A tyrosine sits on a loop between two strands of a bacterial thioredoxin-dependent peroxiredoxin, an enzyme that reduces peroxides. It marks one side of the site that a 63-residue minibinder is modelled to cover. Every structure and outcome here is a computed prediction, not a measurement.

The target's sequence: MPSTYSVFMPAQPSPAQPSPSQPRVLKIPSKAPAFTLLDQQGDKVKLSGFLGRKVLIFFYPKASTPGCTTQACGLRDIASEIGDTVIIGISPDLPAKLQRFDEQQSLGFTLLSDPEHLVAEKYGVWAEKKLYGKVYMGVVRSAFLIGETGKLEQVWYKISPKDTPTKLLKALSASATD

The starting binder's sequence: DLKRRIFEMFKKNPEDLSDEELEKAYDMFKEYIKEQGVNLTEEEEEELYDMDLNDLFDIVFGQ

Modelled complex:
Amino acid sequence: MPSTYSVFMPAQPSPAQPSPSQPRVLKIPSKAPAFTLLDQQGDKVKLSGFLGRKVLIFFYPKASTPGCTTQACGLRDIASEIGDTVIIGISPDLPAKLQRFDEQQSLGFTLLSDPEHLVAEKYGVWAEKKLYGKVYMGVVRSAFLIGETGKLEQVWYKISPKDTPTKLLKALSASATD
Amino acid sequence: DLKRRIFEMFKKNPEDLSDEELEKAYDMFKEYIKEQGVNLTEEEEEELYDMDLNDLFDIVFGQ
Repeated sequence: MPSTYSVFMPAQPSPAQPSPSQPRVLKIPSKAPAFTLLDQQGDKVKLSGFLGRKVLIFFYPKASTPGCTTQACGLRDIASEIGDTVIIGISPDLPAKLQRFDEQQSLGFTLLSDPEHLVAEKYGVWAEKKLYGKVYMGVVRSAFLIGETGKLEQVWYKISPKDTPTKLLKALSASATD
Repeated sequence: DLKRRIFEMFKKNPEDLSDEELEKAYDMFKEYIKEQGVNLTEEEEEELYDMDLNDLFDIVFGQ
């Protein structure tokens, strides 16, 4: 039976809700918000399917852009250093775009399609952005480390592309309490 | 000028650009924005390199 909460305490649906420009911060050690999304092959992937392994989720704005490529390739490059930790990238891109990104950069890990931003909202990373005097909504680059039991161990809001691999490695070292 | 060069680049399909050509495209947008008197913050500069090129084109040249 699920606990008191069916999902990580979502914002109230109507009045007094934080606006999209005020992203929520998930608390540690709360349960990571559940999801089912399509991967780059079009297959359904559930977060709960990874229980028993740590999961690094990174949210990024747009596949195949230089910033997102730097982040994804940096994580690819440390694959031999992270044991059986699962890497999952999530963006609004459709599966076909994600498949091309994976192939072009030889990423070799799971990319998930969140085209309606629903999972980004559950994780508190869909927020207001500005560029060239224009205001729009988008994914704020963030990463989340989830333990073997599905509970959050680290939350990195507004992480830089180059910092993501370093932060993961440090967090994995710290969780090795010996 | 940079505007003309950007428009010429967009006559090609952005999906056909090499990684080097993509990087140059983003660099040209950054320089064009600077030429228009806009100084991007570090955060805005990171955002620039995270945008789909078509969306970036619309933000810079569209209404």

That tyrosine is the target's Y132, and binder residues I33, V38, I59 and V60 gather around it. Binder helix 3 spans the site, touching target L131 and Y136 on the neighbouring strands as well as P66, G67 and R141. Each variant mutates the baseline, the best binder so far.

Binder E44 grazes target K130 and L131, E46 grazes S160 and P161, and V60 rests on Y132. Would E to V at position 44, E to N at 46 and V to L at 60 be expected to raise or lower binding? Lower it, most likely, so the baseline stays. The new side chains keep much the same partners. Contacts appear elsewhere, but binder I33 leaves target Y132 and D50 loses a hydrogen bond to the target's C68 backbone, losses that may outweigh the gains.

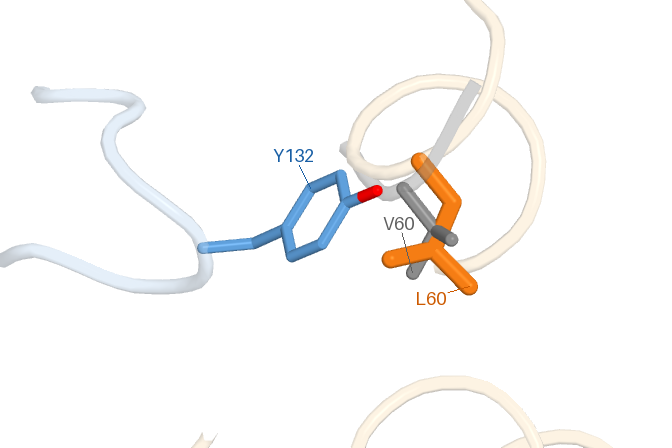
V to L at position 60 beside target Y132, with the old binder laid onto the new pose, the old side chain gray, the new orange and the target blue. Each close-up shows one of several predicted models, with close polar atoms joined by dashes; some don't hold up in repeat predictions, and the text doesn't count them.

Binder E47 lies against target K129, L131 and Y136, with a salt bridge to the lysine and a hydrogen bond to the tyrosine. M51 covers target L131 and Y136, and D52 meets K62. If we introduce E to D at position 47, M to G at 51 and D to E at 52, does predicted binding go down? Yes, it drops. D47 keeps only the salt bridge and G51 merely brushes target T65. Shorter side chains probably leave the strands underpacked, despite a new bridge from E52 to target K97.

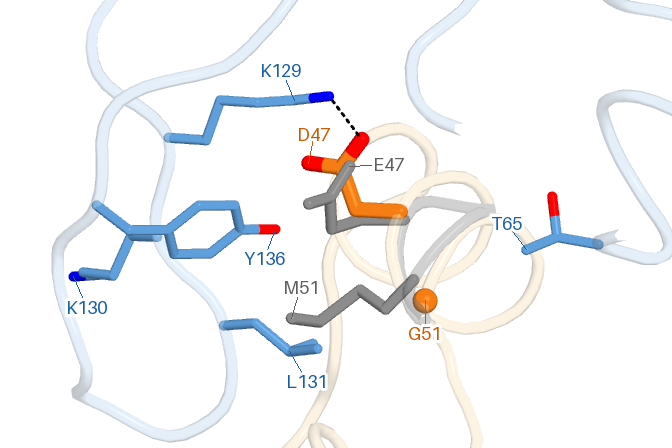
E to D at position 47 and M to G at 51, with target T65, K129, L131 and Y136.

Binder I59 touches target Y132, K134 and Y136, and its backbone bonds to K134. Does I to L at position 59, with E to N at the salt-bridging position 47, disrupt association? No, predicted association is promoted, and this becomes the baseline. L59 keeps those contacts and adds target L131, as does binder L40. N47 still touches target K129 but trades its other contacts for a hydrogen bond to the K130 backbone. Better burial of L131 may help, though neither mutation is tested alone.

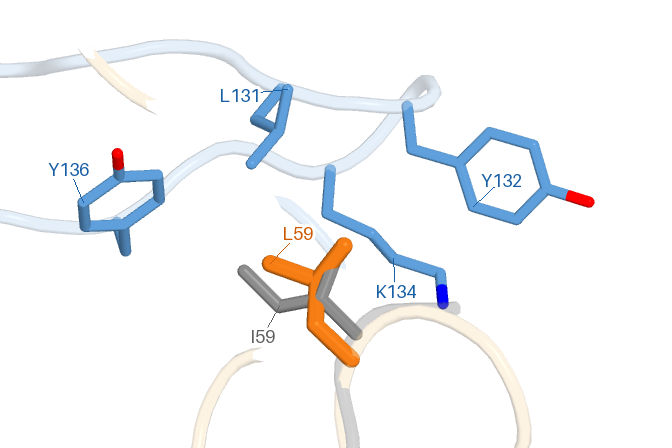
I to L at position 59 among target L131, Y132, K134 and Y136.

Binder E23 has no steady partner, and D52 leans on target K62. D50 touches target P61, bonds to the C68 backbone and forms a salt bridge with R141. Would E to L at position 23, D to S at 50 and D to G at 52 hurt how the binder sticks? No, they are predicted to help, and all are carried forward. L23 settles on target P66, S50 keeps P61 and hydrogen-bonds to R141, and G52 skims K62 and T65. Leucine suits a nonpolar proline ring, and shedding charges may make the interface cheaper to bury.

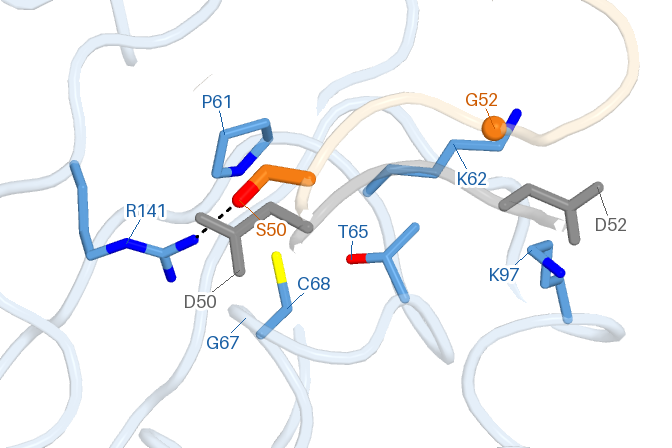
D to S at position 50 and D to G at 52, near target P61, K62, C68 and R141.

Binder N13 makes no lasting contact, L40 rests on target L131, and E46 grazes S160 and P161. Do N to F at position 13, L to M at 40 and E to I at 46 help or hurt? They hurt, by prediction. F13 finds no partner, M40 scarcely reaches target L131, and I46 only brushes R141 and P161. Looser packing and a greasy side chain beside arginine are plausible costs.

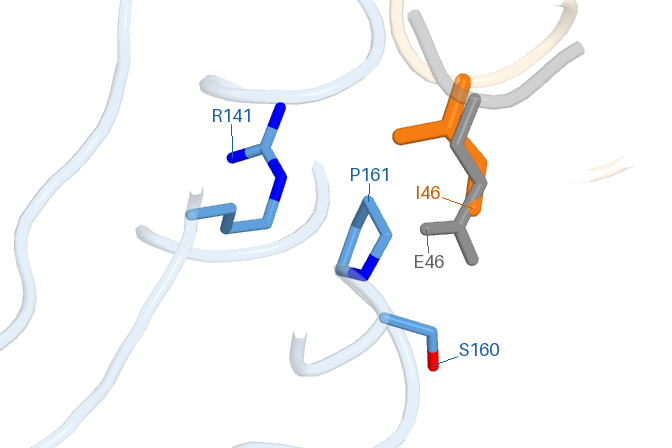
E to I at position 46, with target R141, S160 and P161.

Binder L56 lightly touches target L131, while N54, D58 and Q63 have no steady contacts. Would N to F at position 54, L to Y at 56, D to F at 58 and Q to L at 63 raise or lower predicted binding? Lower it, and by a lot. Y56 presses on target L131, but the other new residues engage nothing, and binder L59 loses target Y136. Despite new polar contacts elsewhere, the added bulk may unsettle helix 4.

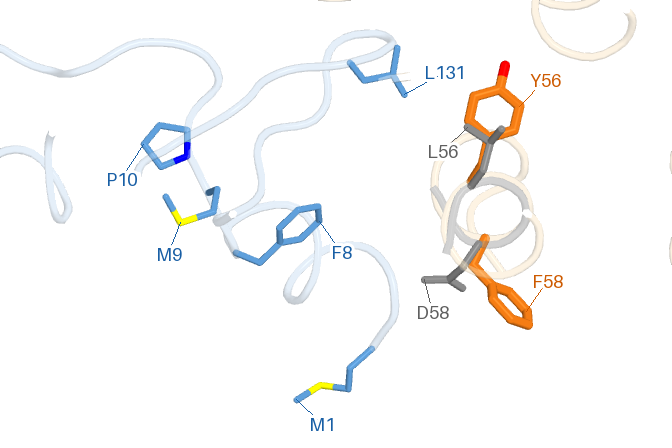
D to F at position 58 and L to Y at 56, with target F8, M9, P10 and L131.

Binder L22 grazes target S64, N47 bonds to the K130 backbone, and L59 nestles among L131, Y132, K134 and Y136. If we introduce L to Y at position 22, N to L at 47 and L to K at 59, does computed binding go down? Yes, steeply. No reliable bound arrangement emerges, so there are no contacts to read. Possibly lysine is costly to bury there, and leucine cannot replace asparagine's side-chain hydrogen bond.

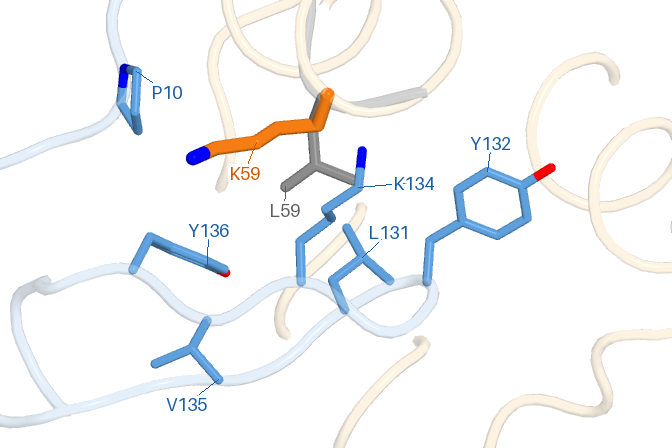
L to K at position 59, laid onto the earlier design's pose, with target L131, Y132, K134 and Y136.

Binder L48 sits against target L131, which L56 just reaches. Do L to E at position 48 and L to Y at 56 disrupt association? Yes, severely, in the prediction. Again the binder cannot be placed with confidence. A charge against leucine is a likely liability, though Y56 now features in both this and an earlier large decline.

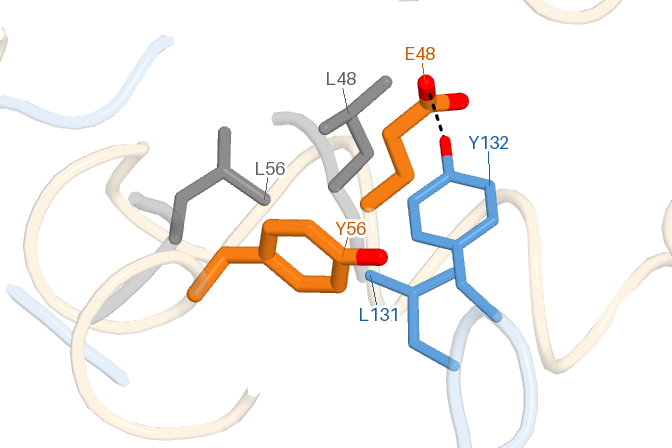
L to E at position 48 and L to Y at 56, beside target L131 and Y132.

Binder Y49 lies on target P66 and bonds to G67 backbone to backbone. M51 covers target L131 and Y136, L22 grazes S64, and D55 has no steady partner. Would L to Y at position 22, Y to I at 49, M to A at 51 and D to E at 55 hurt? Yes, they are predicted to hurt badly. Y22 bonds to the target's S64 backbone and I49 keeps G67, but I49 lets go of P66 and A51 cannot reach the strands. Binder L59 also loses target Y132. Lost nonpolar packing seems the likeliest cause.

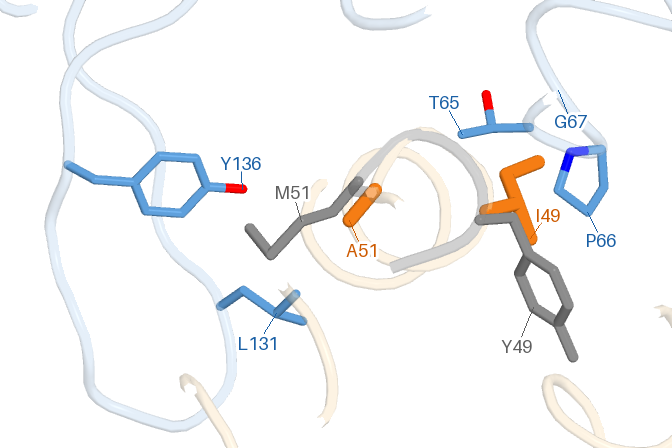
Y to I at position 49 and M to A at 51, with target P66, G67, L131 and Y136.

Binder I33 and L59 both touch target Y132, while D55 and Q63 lack steady contacts. Do I to L at position 33, D to F at 55, L to V at 59 and Q to M at 63 help or hurt? They hurt predicted binding greatly. L33 loses contact, V59 only skims target K134, and the binder shifts, gaining salt bridges to target K97 and R100 but losing the G67 bond. Valine may be too short to anchor helix 4.

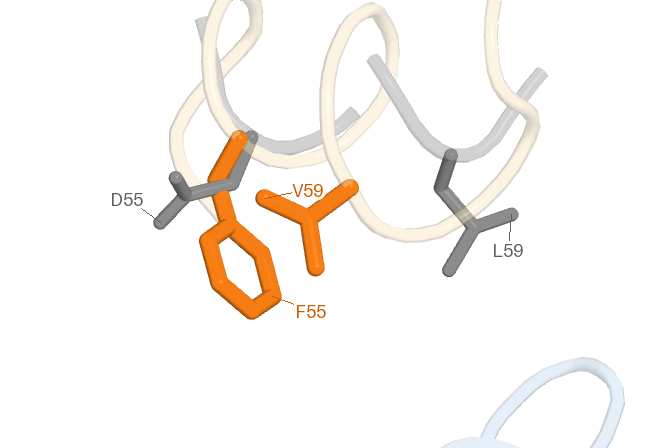
L to V at position 59 and D to F at 55, with the old binder laid onto the new pose.

Binder L40 rests on target L131, and neither D55 nor D58 holds the target. Would L to W at position 40, D to R at 55 and D to S at 58 be expected to raise or lower binding? Lower it sharply. W40 keeps target L131 and R55 reaches Y136, but the binder moves, parting its Y26 from target P66 and breaking the G67 bond. Larger side chains may be levering it out of place.

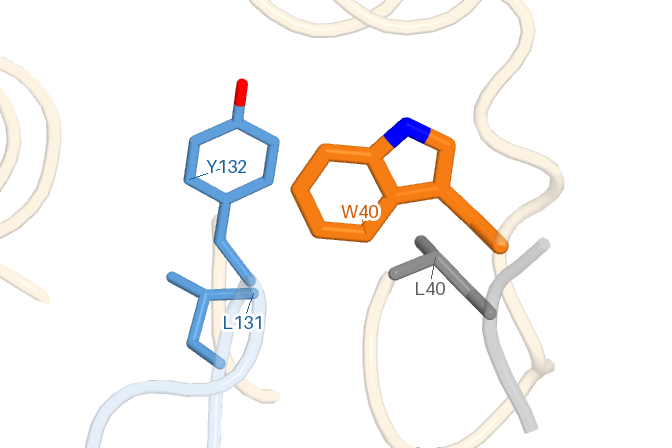
L to W at position 40, beside target L131 and Y132.

Binder Y49 engages target P66 and G67, and V60 touches target Y132. If we introduce Y to W at position 49 and V to L at 60, does modelled binding go down? Yes, it drops. Both keep their partners, so the contacts do not explain why, although L60 also appeared in an earlier losing variant.

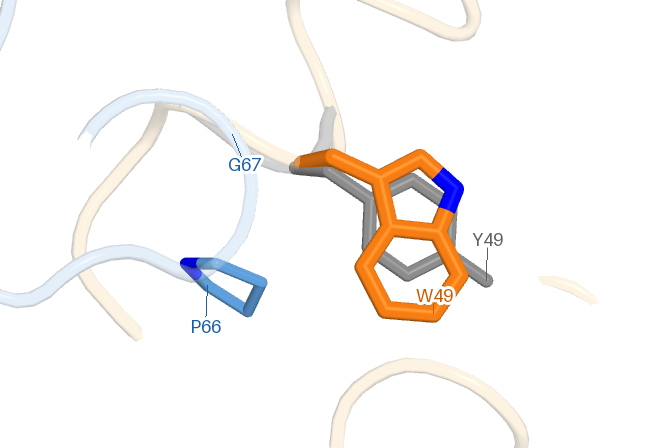
Y to W at position 49, with target P66 and G67.

Binder E43 forms a salt bridge with target K158, L48 meets target L131, and Q63 has no steady partner. Do E to D at position 43, L to M at 48 and Q to L at 63 disrupt association? No, predicted association is about the same, and the baseline stays. D43 keeps the bridge and M48 the packing, presumably because each preserves the old chemistry.

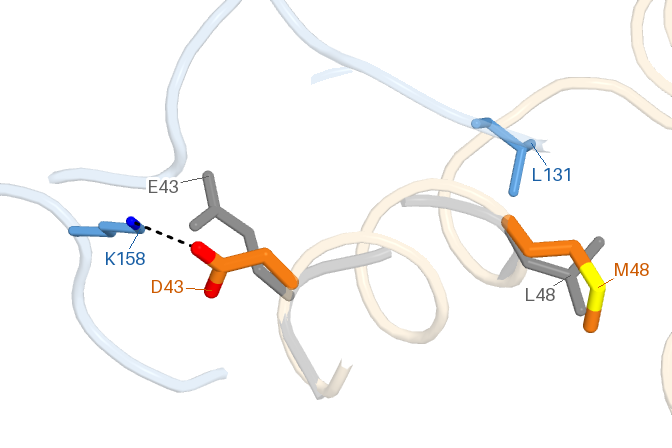
E to D at position 43 and L to M at 48, with target L131 and K158.

Binder D19 grazes target Q105, N47 touches K129 and bonds to K130, and L59 fits between the target's tyrosines. Would D to N at position 19, N to S at 47 and L to F at 59 hurt how the binder sticks? Yes, they are predicted to hurt. S47 leaves target K129 but bonds to both K130 and Y136, while binder F59 and Q36 lose target Y132. A rigid ring may fit this spot less well than leucine.

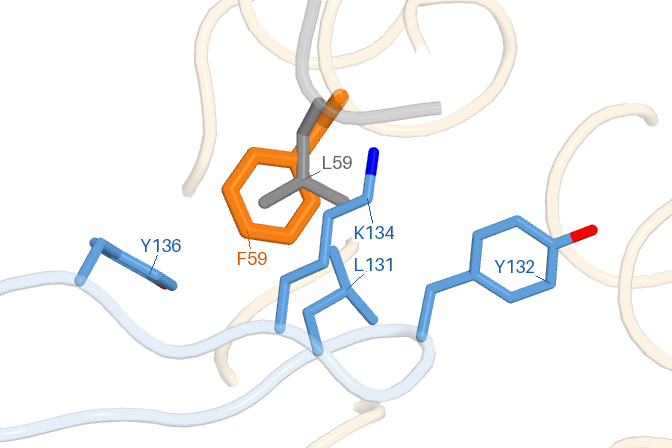
L to F at position 59 among target L131, Y132, K134 and Y136.

Binder L22 brushes target S64, E46 brushes S160 and P161, and M28 and E42 make no steady contact. Do L to Q at position 22, M to L at 28, and E to D at both 42 and 46 help or hurt? They help predicted binding, giving a new baseline. Of the new residues only D46 engages the target, bridging to R141 and resting on P161, while binder E44 and M51 slip off target L131. The shorter acid may place its charge better, though its effect is not isolated.

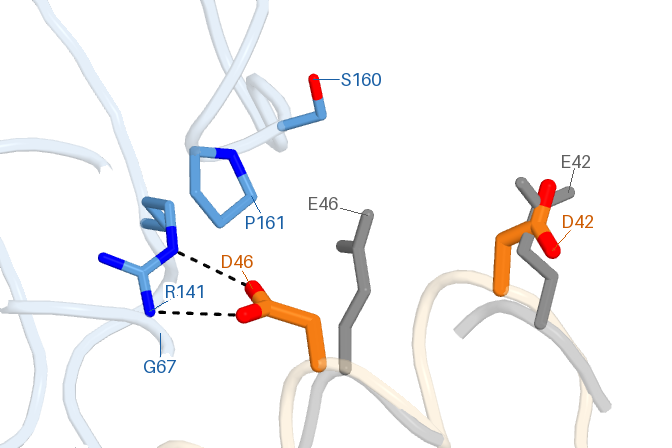
E to D at positions 46 and 42, with target G67, R141, S160 and P161.

Binder I33 rests on target Y132, which Y32 grazes, and N47 bonds to the target's K130 backbone. Would Y to L at position 32, I to Y at 33 and N to Y at 47 be expected to raise or lower binding? Lower it, most likely. Y47 lies on target K129 and L131 but forfeits the hydrogen bond. Y33 keeps target Y132, yet binder Q36 and V38 lose it and L40 leaves L131, suggesting that the rings crowd out their neighbours.

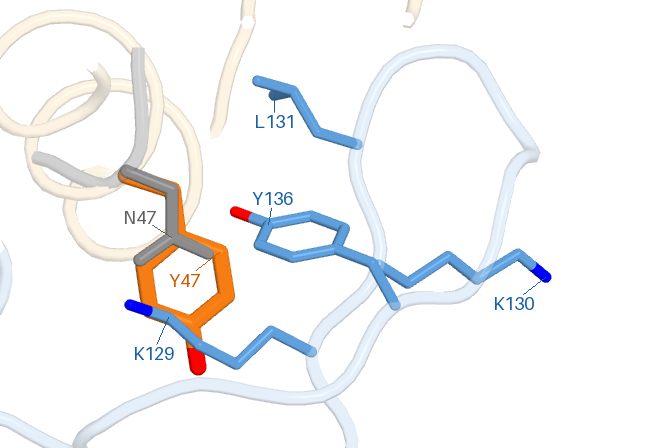
N to Y at position 47, with target K129, K130, L131 and Y136.

The best design overall carries Q22, L23, L28, D42, D46, N47, S50, G52 and L59. It is predicted to be far better than the start, with a confidently modelled interface.

Its sequence: DLKRRIFEMFKKNPEDLSDEEQLKAYDLFKEYIKEQGVNLTDEEEDNLYSMGLNDLFDLVFGQ

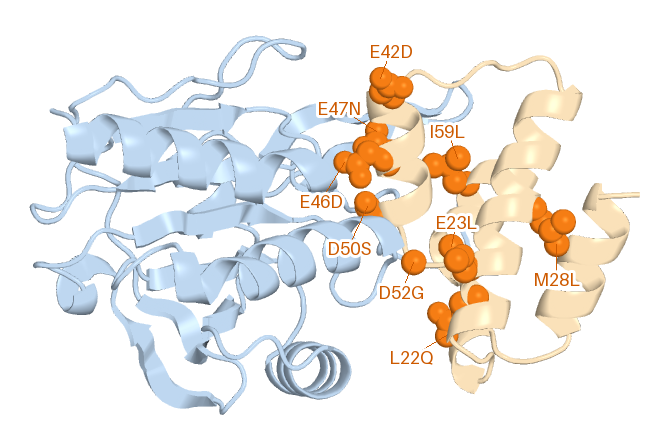
The whole final complex, target pale blue and binder pale orange, with side chains that differ from the start as orange spheres.

The predictions favor moderately sized nonpolar side chains around target L131, Y132 and Y136: leucine at binder position 59, supported by I33, V38, L40, M51, V60 and leucine or methionine at 48. Across the site, they favor binder L23, Y26 and Y49 over target P66, with the backbone bond to G67 intact. The preferred polar residues are an acid at 43 for target K158, aspartate at 46 and serine at 50 for target R141, and asparagine at 47 for the target's K130 backbone.

Because the mutations come in groups, the warnings are inferences. The predictions disfavor charge at binder positions 48 and 59, a small residue at 51, extra bulk at 33, 40, 56, 59 or 60, and added aromatic rings that find nothing on the target to cover.